The binder, an antibody Fv, covered a helical stretch of its target, an ABM domain-containing protein from Bacteroidota, together with the loop and strand that follow. This surface was rich in glutamates, with isoleucines and a few basic residues among them.

Target sequence: METIVMTMDVNGLNHREFRAIIDEMGVEKRPEAQIYQHITHPTESGFRIIEVWESQEGFEEFLERRLKPAIIKLDINRETTITFQPLHNFFGPRINELPSLIPVLPGGPNT

Starting Fv: VH: EVQLVESGGGLVQPDGSLRLSCAVSGYSHDDPPPINWIRQTPGKGLEWVASVAIRNIKTYNPSVKGRITISRDGSKNTFYLQMNSLRAEDTAVYYCAKEESVDGSLFFDVWGQGTLVTVSS VL: DIQLTQSPSSLSASVGDRVTITCRASKSLSDFLGKLLNWYQQKPGRAPKLLIYAVSTLYSGVPSRFSGSGSGTHFTLTISSLQPEDFATYYCQQKRPTSGTFGQGTKVEIK

The predicted pose of the binder on its target:
């Protein structure tokens, strides 16, 4: 079992670009089977995305098949750093309430 | 003909810093080529260190634990490897290599000649 | 994650010999990520040189005496009739979108 936490820091990305990428990939209507959780928060220089994936290979397939094609089509070229760490622990006792608290561009799709 | 030339290697003290350069020539596209850094030691052989892929997507070998940063000159002709908190195990010949993609396969088709980094004990 | 183990670590052979080098992956390579296994040749004091990519595709300019095969966790590089210029160290490599792994190398020496 190789469950990982993927962290992506995207420098200079704005909310409109983020929305456009999500829409181009269509992930809200057809989410990835291997993703457990997605969180996005702003940083001083852009956005940080934190995702729990069943495997690094699953993320890599998504990267090649959906994410890269979307940013190419949209002509987005933001400095992006991707790192992986093993999942050590996960605890979300009220995670089901989060979607109703995020009226703006959500980090997690409602599937 | 794409060519890659590494420079900036040398002798450095433990916990010191060093910046390596990879100069790219013969590449005529507006977008920079995907560049990877690979290092080689007699004991560990070849080890992939870091990459910058298309659309400025950067990834790193976990073994360098945030001590290494890959970047690019604004001119698109030079790539850098910034190495901090250097340790004896970072002693190696460092190569830069151009990444090519064919039908989802990734490989290094052009390599530089390497630059030696020695971290004194 | 994925480790590549080559066999043998070294071998001695004569000009004209058929040489086979194996590369074992610690887990099976994904079909989506293509044929991730490459082979490089390295002579003393020089950078590695690509021979074969995608398991079996011969890189431009590489002599046809080199061939690659394999699937799953077992891969081979074969030199059908060893030539004087083929005495070198050979590396297998798996390159994924977010990582890369080399085998430890196989040195081919003159008997």
């Amino acid at each position: 079992m190789e469950t990982i936490v993927m962290t992506m820091d995207v420098n200079g990305l704005n909310h409109r670009e983020f929305r456009a990428i999500i829409d181009e990939m269509g992930v809200e209507k057809r989410p990835e089977a291997q993703i457990y959780q997605h969180i996005t928060h702003p940083t001083e220089s852009g956005f940080r995305i934190i995702e729990v994936w069943e495997s690094q290979e699953g993320f890599e397939e998504f990267l090649e098949r959906r994410l890269k094609p979307a940013i190419i089509k949209l002509d987005i070229n933001r400095e992006t750093t991707i790192t992986f760490q093993p999942l050590h622990n996960f605890f979300g006792p009220r995670i089901n309430e989060l979607p109703s608290l995020i009226p703006v561009l959500p980090g997690g799709p409602n599937t | 003909e794409v060519q890659l030339v590494e420079s900036g290697g040398g002798l450095v003290q433990p916990d010191g810093s060093l910046r390596l350069s990879c100069a790219v020539s013969g590449y005529s596209h507006d977008d920079p080529p995907p560049i990877n850094w690979i290092r080689q030691t007699p004991g560990k052989g070849l080890e992939w260190v870091a990459s910058v892929a298309i659309r400025n997507i950067k990834t790193y070998n976990p073994s360098v634990k945030g001590r290494i940063t890959i970047s690019r000159d604004g001119s698109k002709n030079t790539f850098y490897l910034q190495m901090n908190s250097l340790r004896a195990e970072d002693t190696a010949v460092y190569y830069c290599a151009k990444e090519e993609s064919v039908d989802g396969s990734l490989f290094f088709d052009v390599w530089g000649q390497g630059t030696l980094v020695t971290v004194s004990s | 994650d994925i480790q590549l183990t080559q066999s043998p670590s070294s071998l001695s052979a004569s000009v004209g010999d058929r040489v086979t080098i194996t590369c074992r992956a610690s887990k099976s390579l994904s079909d989506f990520l293509g044929k991730l296994l490459n082979w490089y040749q390295q002579k003393p004091g020089r950078a590695p040189k690509l021979l074969i990519y995608a398991v079996s595709t011969l890189y431009s300019g590489v002599p046809s005496r080199f061939s690659g095969s394999g699937s799953g966790t077992h891969f081979t590089l074969t030199i059908s009739s060893l030539q004087p210029e083929d005495f070198a160290t050979y590396y297998c490599q798996q390159k994924r979108p977010t990582s890369g792994t080399f085998g430890q190398g196989t040195k081919v020496e003159i008997k």

All structures and binding outcomes here were computed, not measured. Numbering runs sequentially along each chain, and residues without a VH or VL label belong to the target. Each round modified the best design so far, called the parent.

## Round 1: VH 57, VH 60 and VL 32

The variant with VH I57D, VH Y60F and VL F32N was predicted to bind far worse than the parent. It had no reliable docked structure. In the parent, VH Ile57 lay against Lys68 and Ile82, VH Tyr60 against Thr81, and VL Phe32 against Glu61, Glu64 and Arg65. Putting a charge beside Ile82 may have been costly, but the three swaps could not be separated.

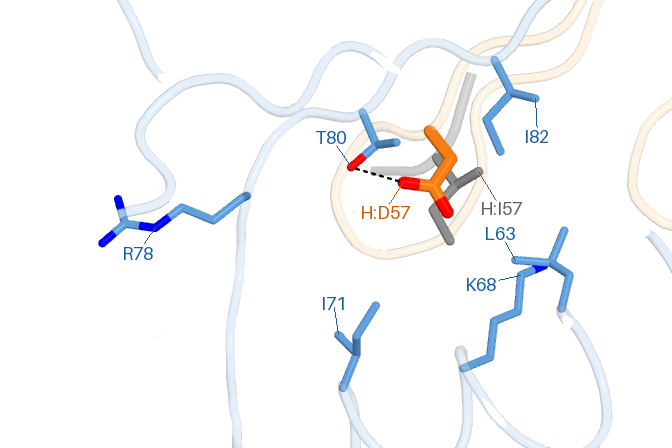
VH I57D near Lys68, Ile71 and Ile82, with the old side chain gray, the new one orange and target residues blue. In every panel, a dashed line is a polar contact in that particular model; the discussion ignores those that don't recur across predictions.

## Round 2: VH 56, VH 57 and VL 97

Consider VH N56Y, VH I57S and VL P97F: predicted affinity fell sharply. The variant could not be placed with confidence. VH Asn56 had touched Glu79 and formed a backbone hydrogen bond with Thr80, while VL Pro97 had rested on Glu60 and Glu64. Two bulky rings might have crowded these sites, or serine might have left the VH Ile57 site underfilled.

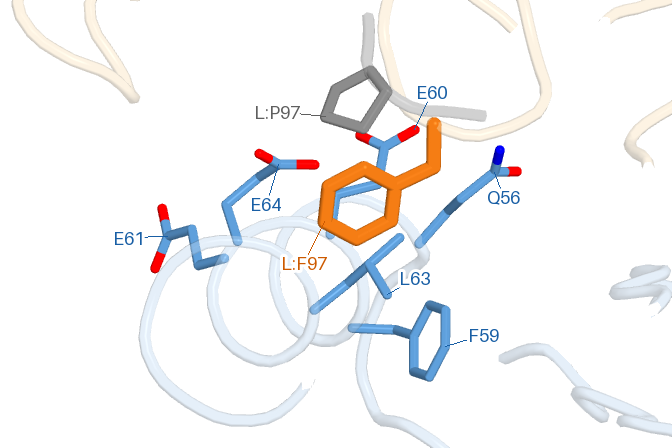
VL P97F laid onto the parent's pose, near Glu60, Leu63 and Glu64.

## Round 3: VL 32, 96 and 97

Combining VL F32L, R96K and P97E greatly weakened predicted binding. No dependable pose emerged. VL Arg96 had formed salt bridges with Glu57 and Glu60, and lysine kept its charge but not its broad guanidinium group. Glutamate at VL 97 would also have faced Glu60 and Glu64, a plausible source of repulsion.

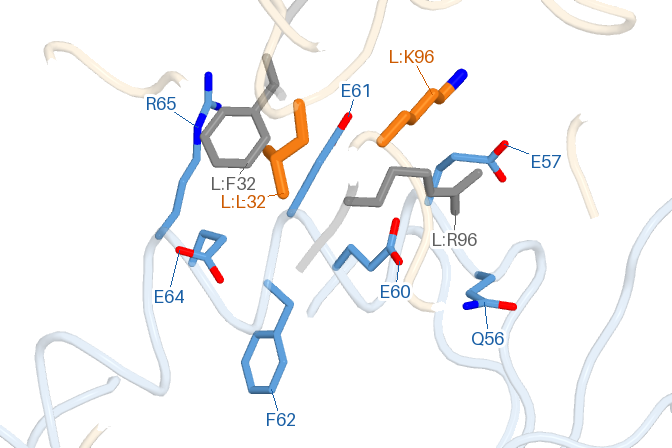
VL F32L and R96K laid onto the parent's pose, near Glu57, Glu60, Glu61 and Arg65.

## Round 4: VL 32

Variant VL F32L was modelled as equivalent to the parent, which was retained. Leucine kept the contacts with Glu61 and Arg65 but lost Glu64, while VL Leu29 gained one with Glu57. An aromatic ring therefore seemed dispensable here, and this swap alone could not explain round 3.

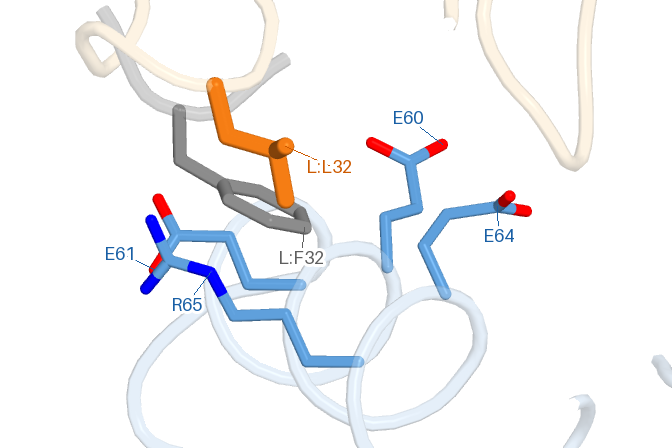
VL F32L near Glu61, Glu64 and Arg65.

## Round 5: VH 57

With VH I57A, expected affinity was much lower. The docking became uncertain. Alanine's single methyl group probably could not replace isoleucine's nonpolar contact with Ile82 and the long side chain of Lys68. Losing VH Ile57 may thus have been enough to account for rounds 1 and 2.

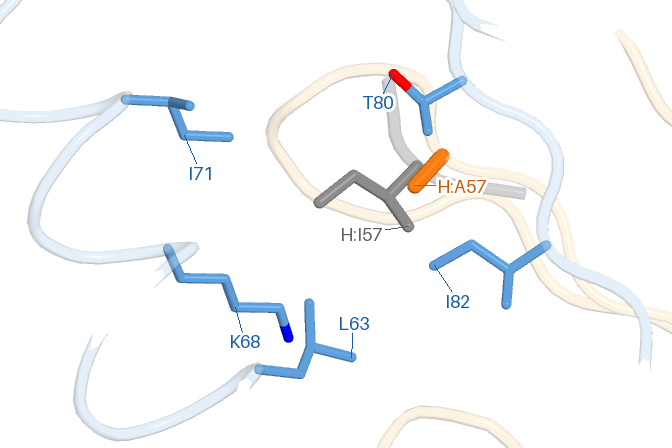
VH I57A laid onto the parent's pose, near Lys68, Ile71 and Ile82.

## Round 6: VH 57, VH 60 and VL 96

Together, VH I57A, VH Y60P and VL R96Q severely weakened predicted affinity. Again no pose was trustworthy. Proline removed the ring that had met Thr81, and glutamine removed the charge that had paired with Glu57 and Glu60. Since VH I57A was so damaging alone, the cost of the other two remained unknown.

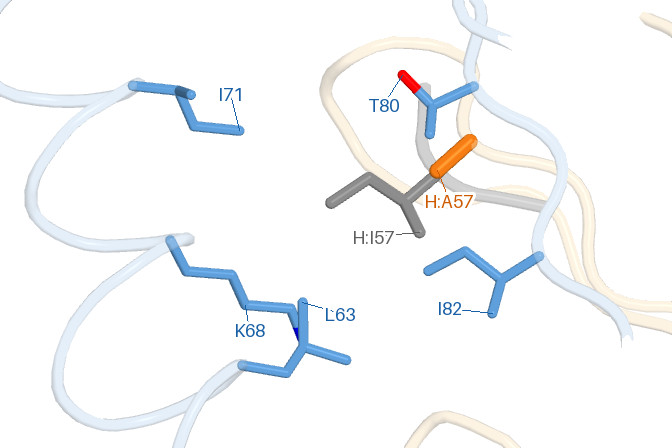
VH I57A laid onto the parent's pose, near Leu63, Lys68 and Ile82.

## Round 7: VL 97

Variant VL P97T behaved as a badly compromised binder in the prediction. It had no convincing placement. Besides touching Glu60 and Glu64, proline restricted the backbone of CDR-L3. Threonine, though similar in size, may have failed to hold neighboring VL Arg96 and Thr98 in position.

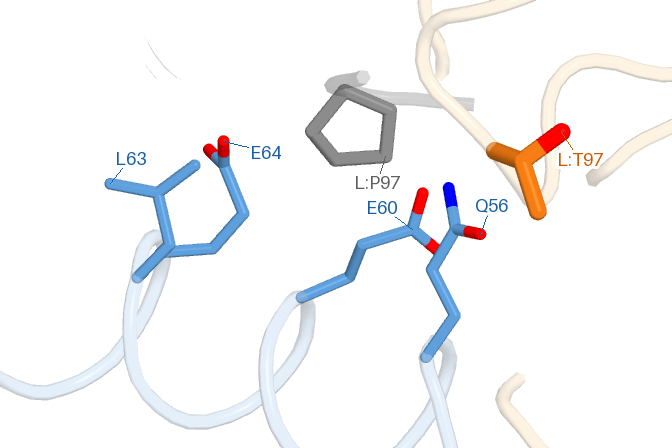
VL P97T laid onto the parent's pose, near Glu60 and Glu64.

## Round 8: VL 32, 98 and 99

Consider VL F32V, T98K and S99D: computed affinity dropped steeply. The interface could not be modelled reliably. VL Thr98 had hydrogen-bonded to Gln56 and Glu60 and touched Phe84, a spot that lysine may have been too long to fit. VL Ser99 had only grazed Gln56 and Glu60, but aspartate added negative charge there. No single swap could be blamed.

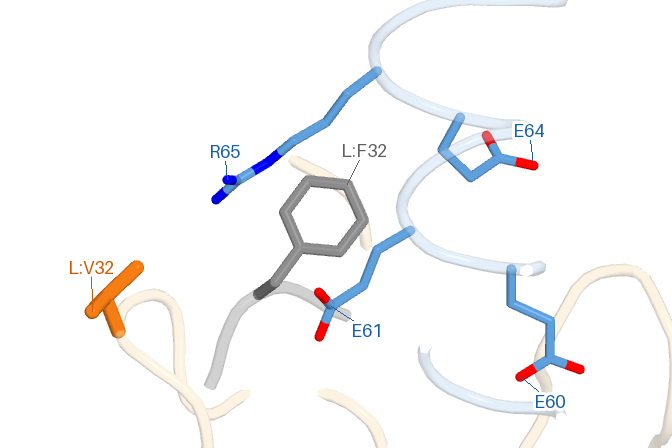
VL F32V laid onto the parent's pose, near Glu61, Glu64 and Arg65.

## Round 9: VL 98

VL T98S greatly weakened predicted affinity. Serine kept a hydrogen bond to Glu60 and the contact with Phe84. It lost the bond to Gln56, along with the backbone bond and packing with Glu60. Threonine's extra methyl group probably both filled space and oriented the hydroxyl, so even this conservative swap mattered.

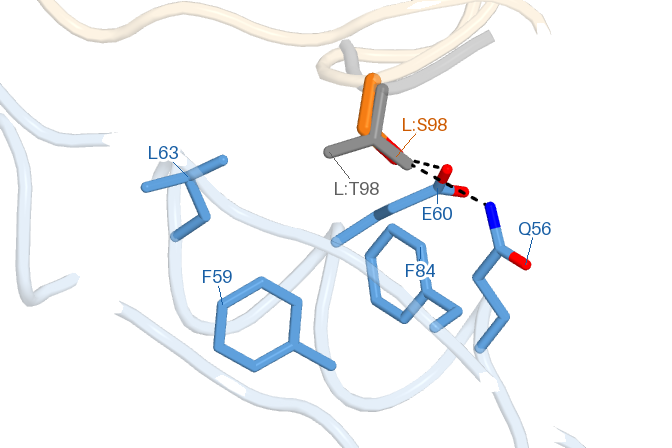
VL T98S near Gln56, Glu60 and Phe84.

## Round 10: VL 37

Variant VL L37F was predicted to be an improved binder and became the parent. Neither side chain at this CDR-L1 position made lasting contact with the target. Elsewhere, VH Lys65 gained a contact with Thr83, and VL Leu29 with Glu57. The larger ring may have adjusted packing within the Fv, but the contacts did not establish a cause.

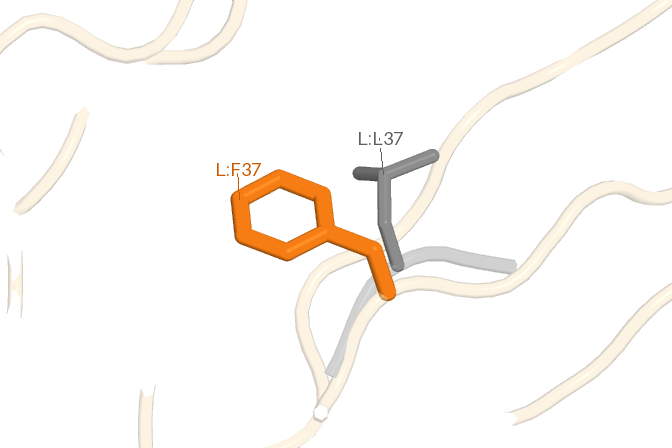
VL L37F, with no target residue close enough to draw.

## Round 11: VH 59, VL 29 and VL 99

With VH T59I, VL L29I and VL S99K, predicted affinity was about the same, and the parent stood. VH 59 still only brushed Ile82, and the new lysine formed no salt bridge with Glu60. VL 29 lost its contact with Glu57, and VL Phe32 shifted from Glu64 toward Glu60. The VL Lys27 salt bridge to Glu57 and the VH Arg55 bond to the Ile76 backbone also disappeared, without evident net cost.

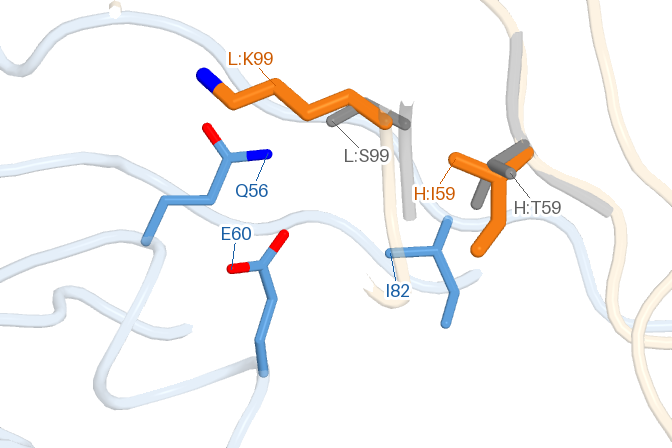
VL S99K and VH T59I, with Gln56, Glu60 and Ile82.

## Round 12: VL 32

VL F32Y improved predicted affinity and was carried forward. The ring kept Glu61 but traded Glu64 and Arg65 for Glu57. VL Ser30 gained a hydrogen bond to Glu57, while VL Lys27 and Leu29 lost their contacts with it. The new hydroxyl made no hydrogen bond to the target, so the gain may have come from a resettling of CDR-L1.

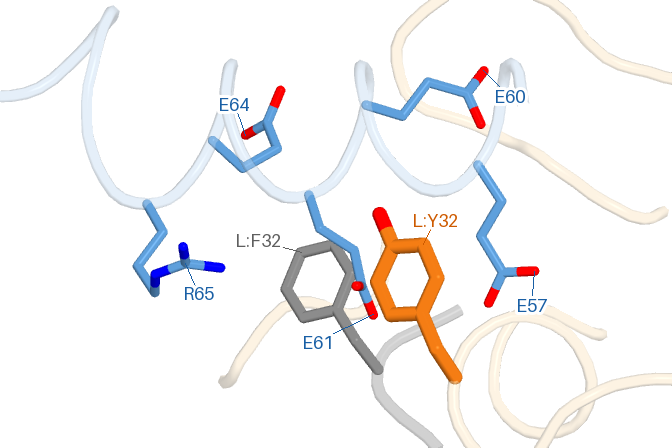
VL F32Y near Glu57, Glu61, Glu64 and Arg65.

## Round 13: VL 34

Variant VL G34E was computed to match the parent and was not kept. Neither glycine nor glutamate engaged the target, which probably explained why extra negative charge was tolerated. VL Lys27 regained its salt bridge and VL Tyr32 hydrogen-bonded to Glu60, perhaps offsetting VL Thr98's loss of its backbone bond and packing with Glu60.

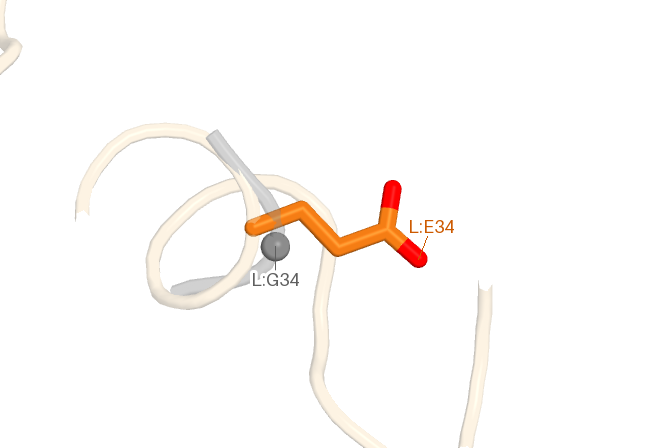
VL G34E, with no target residue close enough to draw.

## Round 14: VH 55

Consider VH R55L: expected affinity was far below the parent's. Arginine had touched Ile71, Ile72, Asp75 and Asn77, forming a salt bridge with Asp75 and a hydrogen bond to the Ile76 backbone. Leucine kept both isoleucine contacts and reached Lys68, but could make neither polar bond. VH Ile54 also lost Ile72, and VL Tyr32 lost Glu57. Nonpolar contact alone appeared insufficient here.

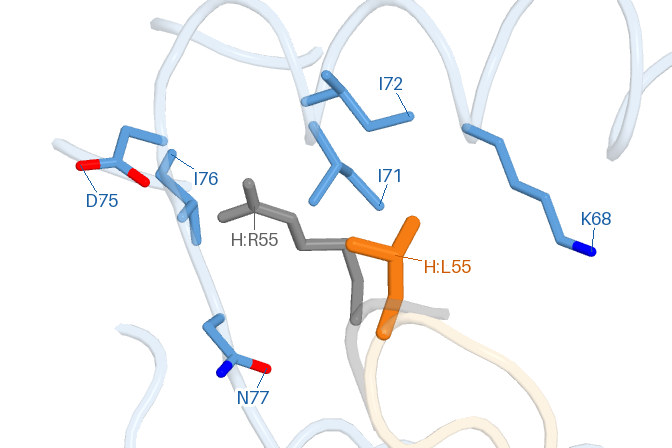
VH R55L near Ile71, Ile72, Asp75 and Ile76.

## Round 15: VL 57

VL T57N left predicted affinity essentially as it was, and the parent remained. This CDR-L2 position had no persistent target contact before or after, so exchanging small polar side chains presumably changed little.

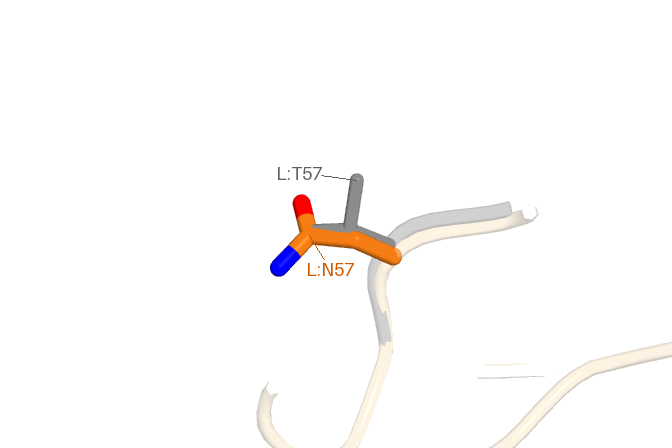
VL T57N, with no target residue close enough to draw.

## Round 16: VH 108, VL 32 and VL 34

The variant with VH F108L, VL Y32F and VL G34E was predicted to bind better and replaced the parent. The restored phenylalanine kept tyrosine's contacts with Glu57 and Glu61 and added Glu60. VH 108, in CDR-H3, and VL 34 remained clear of the target. VL G34E had been neutral alone and phenylalanine had earlier trailed tyrosine, so the gain could have reflected VH F108L or the combination.

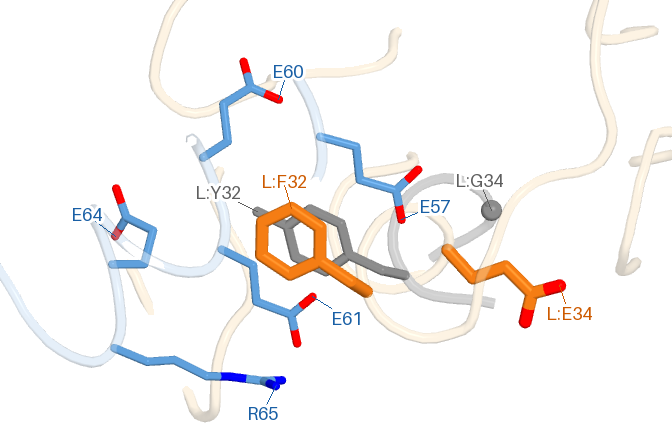
VL Y32F and G34E, with Glu57, Glu60 and Glu61.

## What the predictions favored

The round 16 design was the best overall, with a confidently modelled interface and far better predicted binding than the start. It differed by VH F108L, VL G34E and VL L37F, none of which made steady target contact.

Final Fv: VH: EVQLVESGGGLVQPDGSLRLSCAVSGYSHDDPPPINWIRQTPGKGLEWVASVAIRNIKTYNPSVKGRITISRDGSKNTFYLQMNSLRAEDTAVYYCAKEESVDGSLFLDVWGQGTLVTVSS VL: DIQLTQSPSSLSASVGDRVTITCRASKSLSDFLEKLFNWYQQKPGRAPKLLIYAVSTLYSGVPSRFSGSGSGTHFTLTISSLQPEDFATYYCQQKRPTSGTFGQGTKVEIK

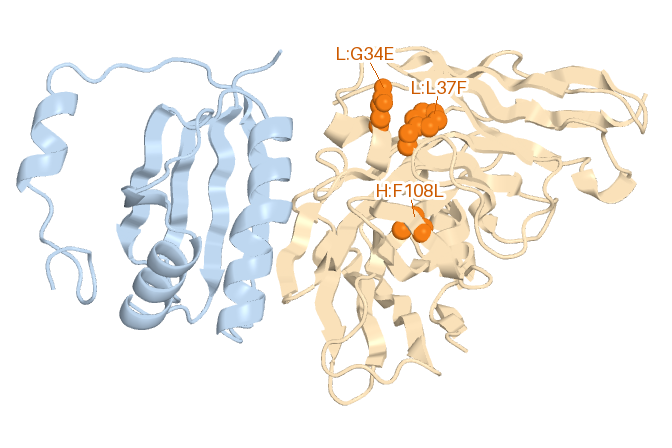
The final complex, with the target pale blue, the binder pale orange and side chains that differ from the start as orange spheres.

CDR-H2 and CDR-L3 appeared to carry the interface. In VH, the predictions favored a sizable nonpolar side chain, Ile57, against Lys68 and Ile82, and a long positive one, Arg55, reaching Asp75. VH Asn56 and Lys58 paired with the target strand through their backbones, though neither was tested alone.

In VL, they favored rigid Pro97 and branched, hydroxyl-bearing Thr98 beside Glu60. VL Arg96 supplied a complementary charge but was never changed in isolation. VL 32 accepted leucine, phenylalanine or tyrosine, and the preferred ring seemed to depend on the rest of the Fv.

Overall, the predictions argued against shrinking VH Ile57, removing the charge of VH Arg55, or making even mild swaps at VL 97 and 98. They favored preserving those anchors while varying CDR-L1 and nearby residues that did not touch the target.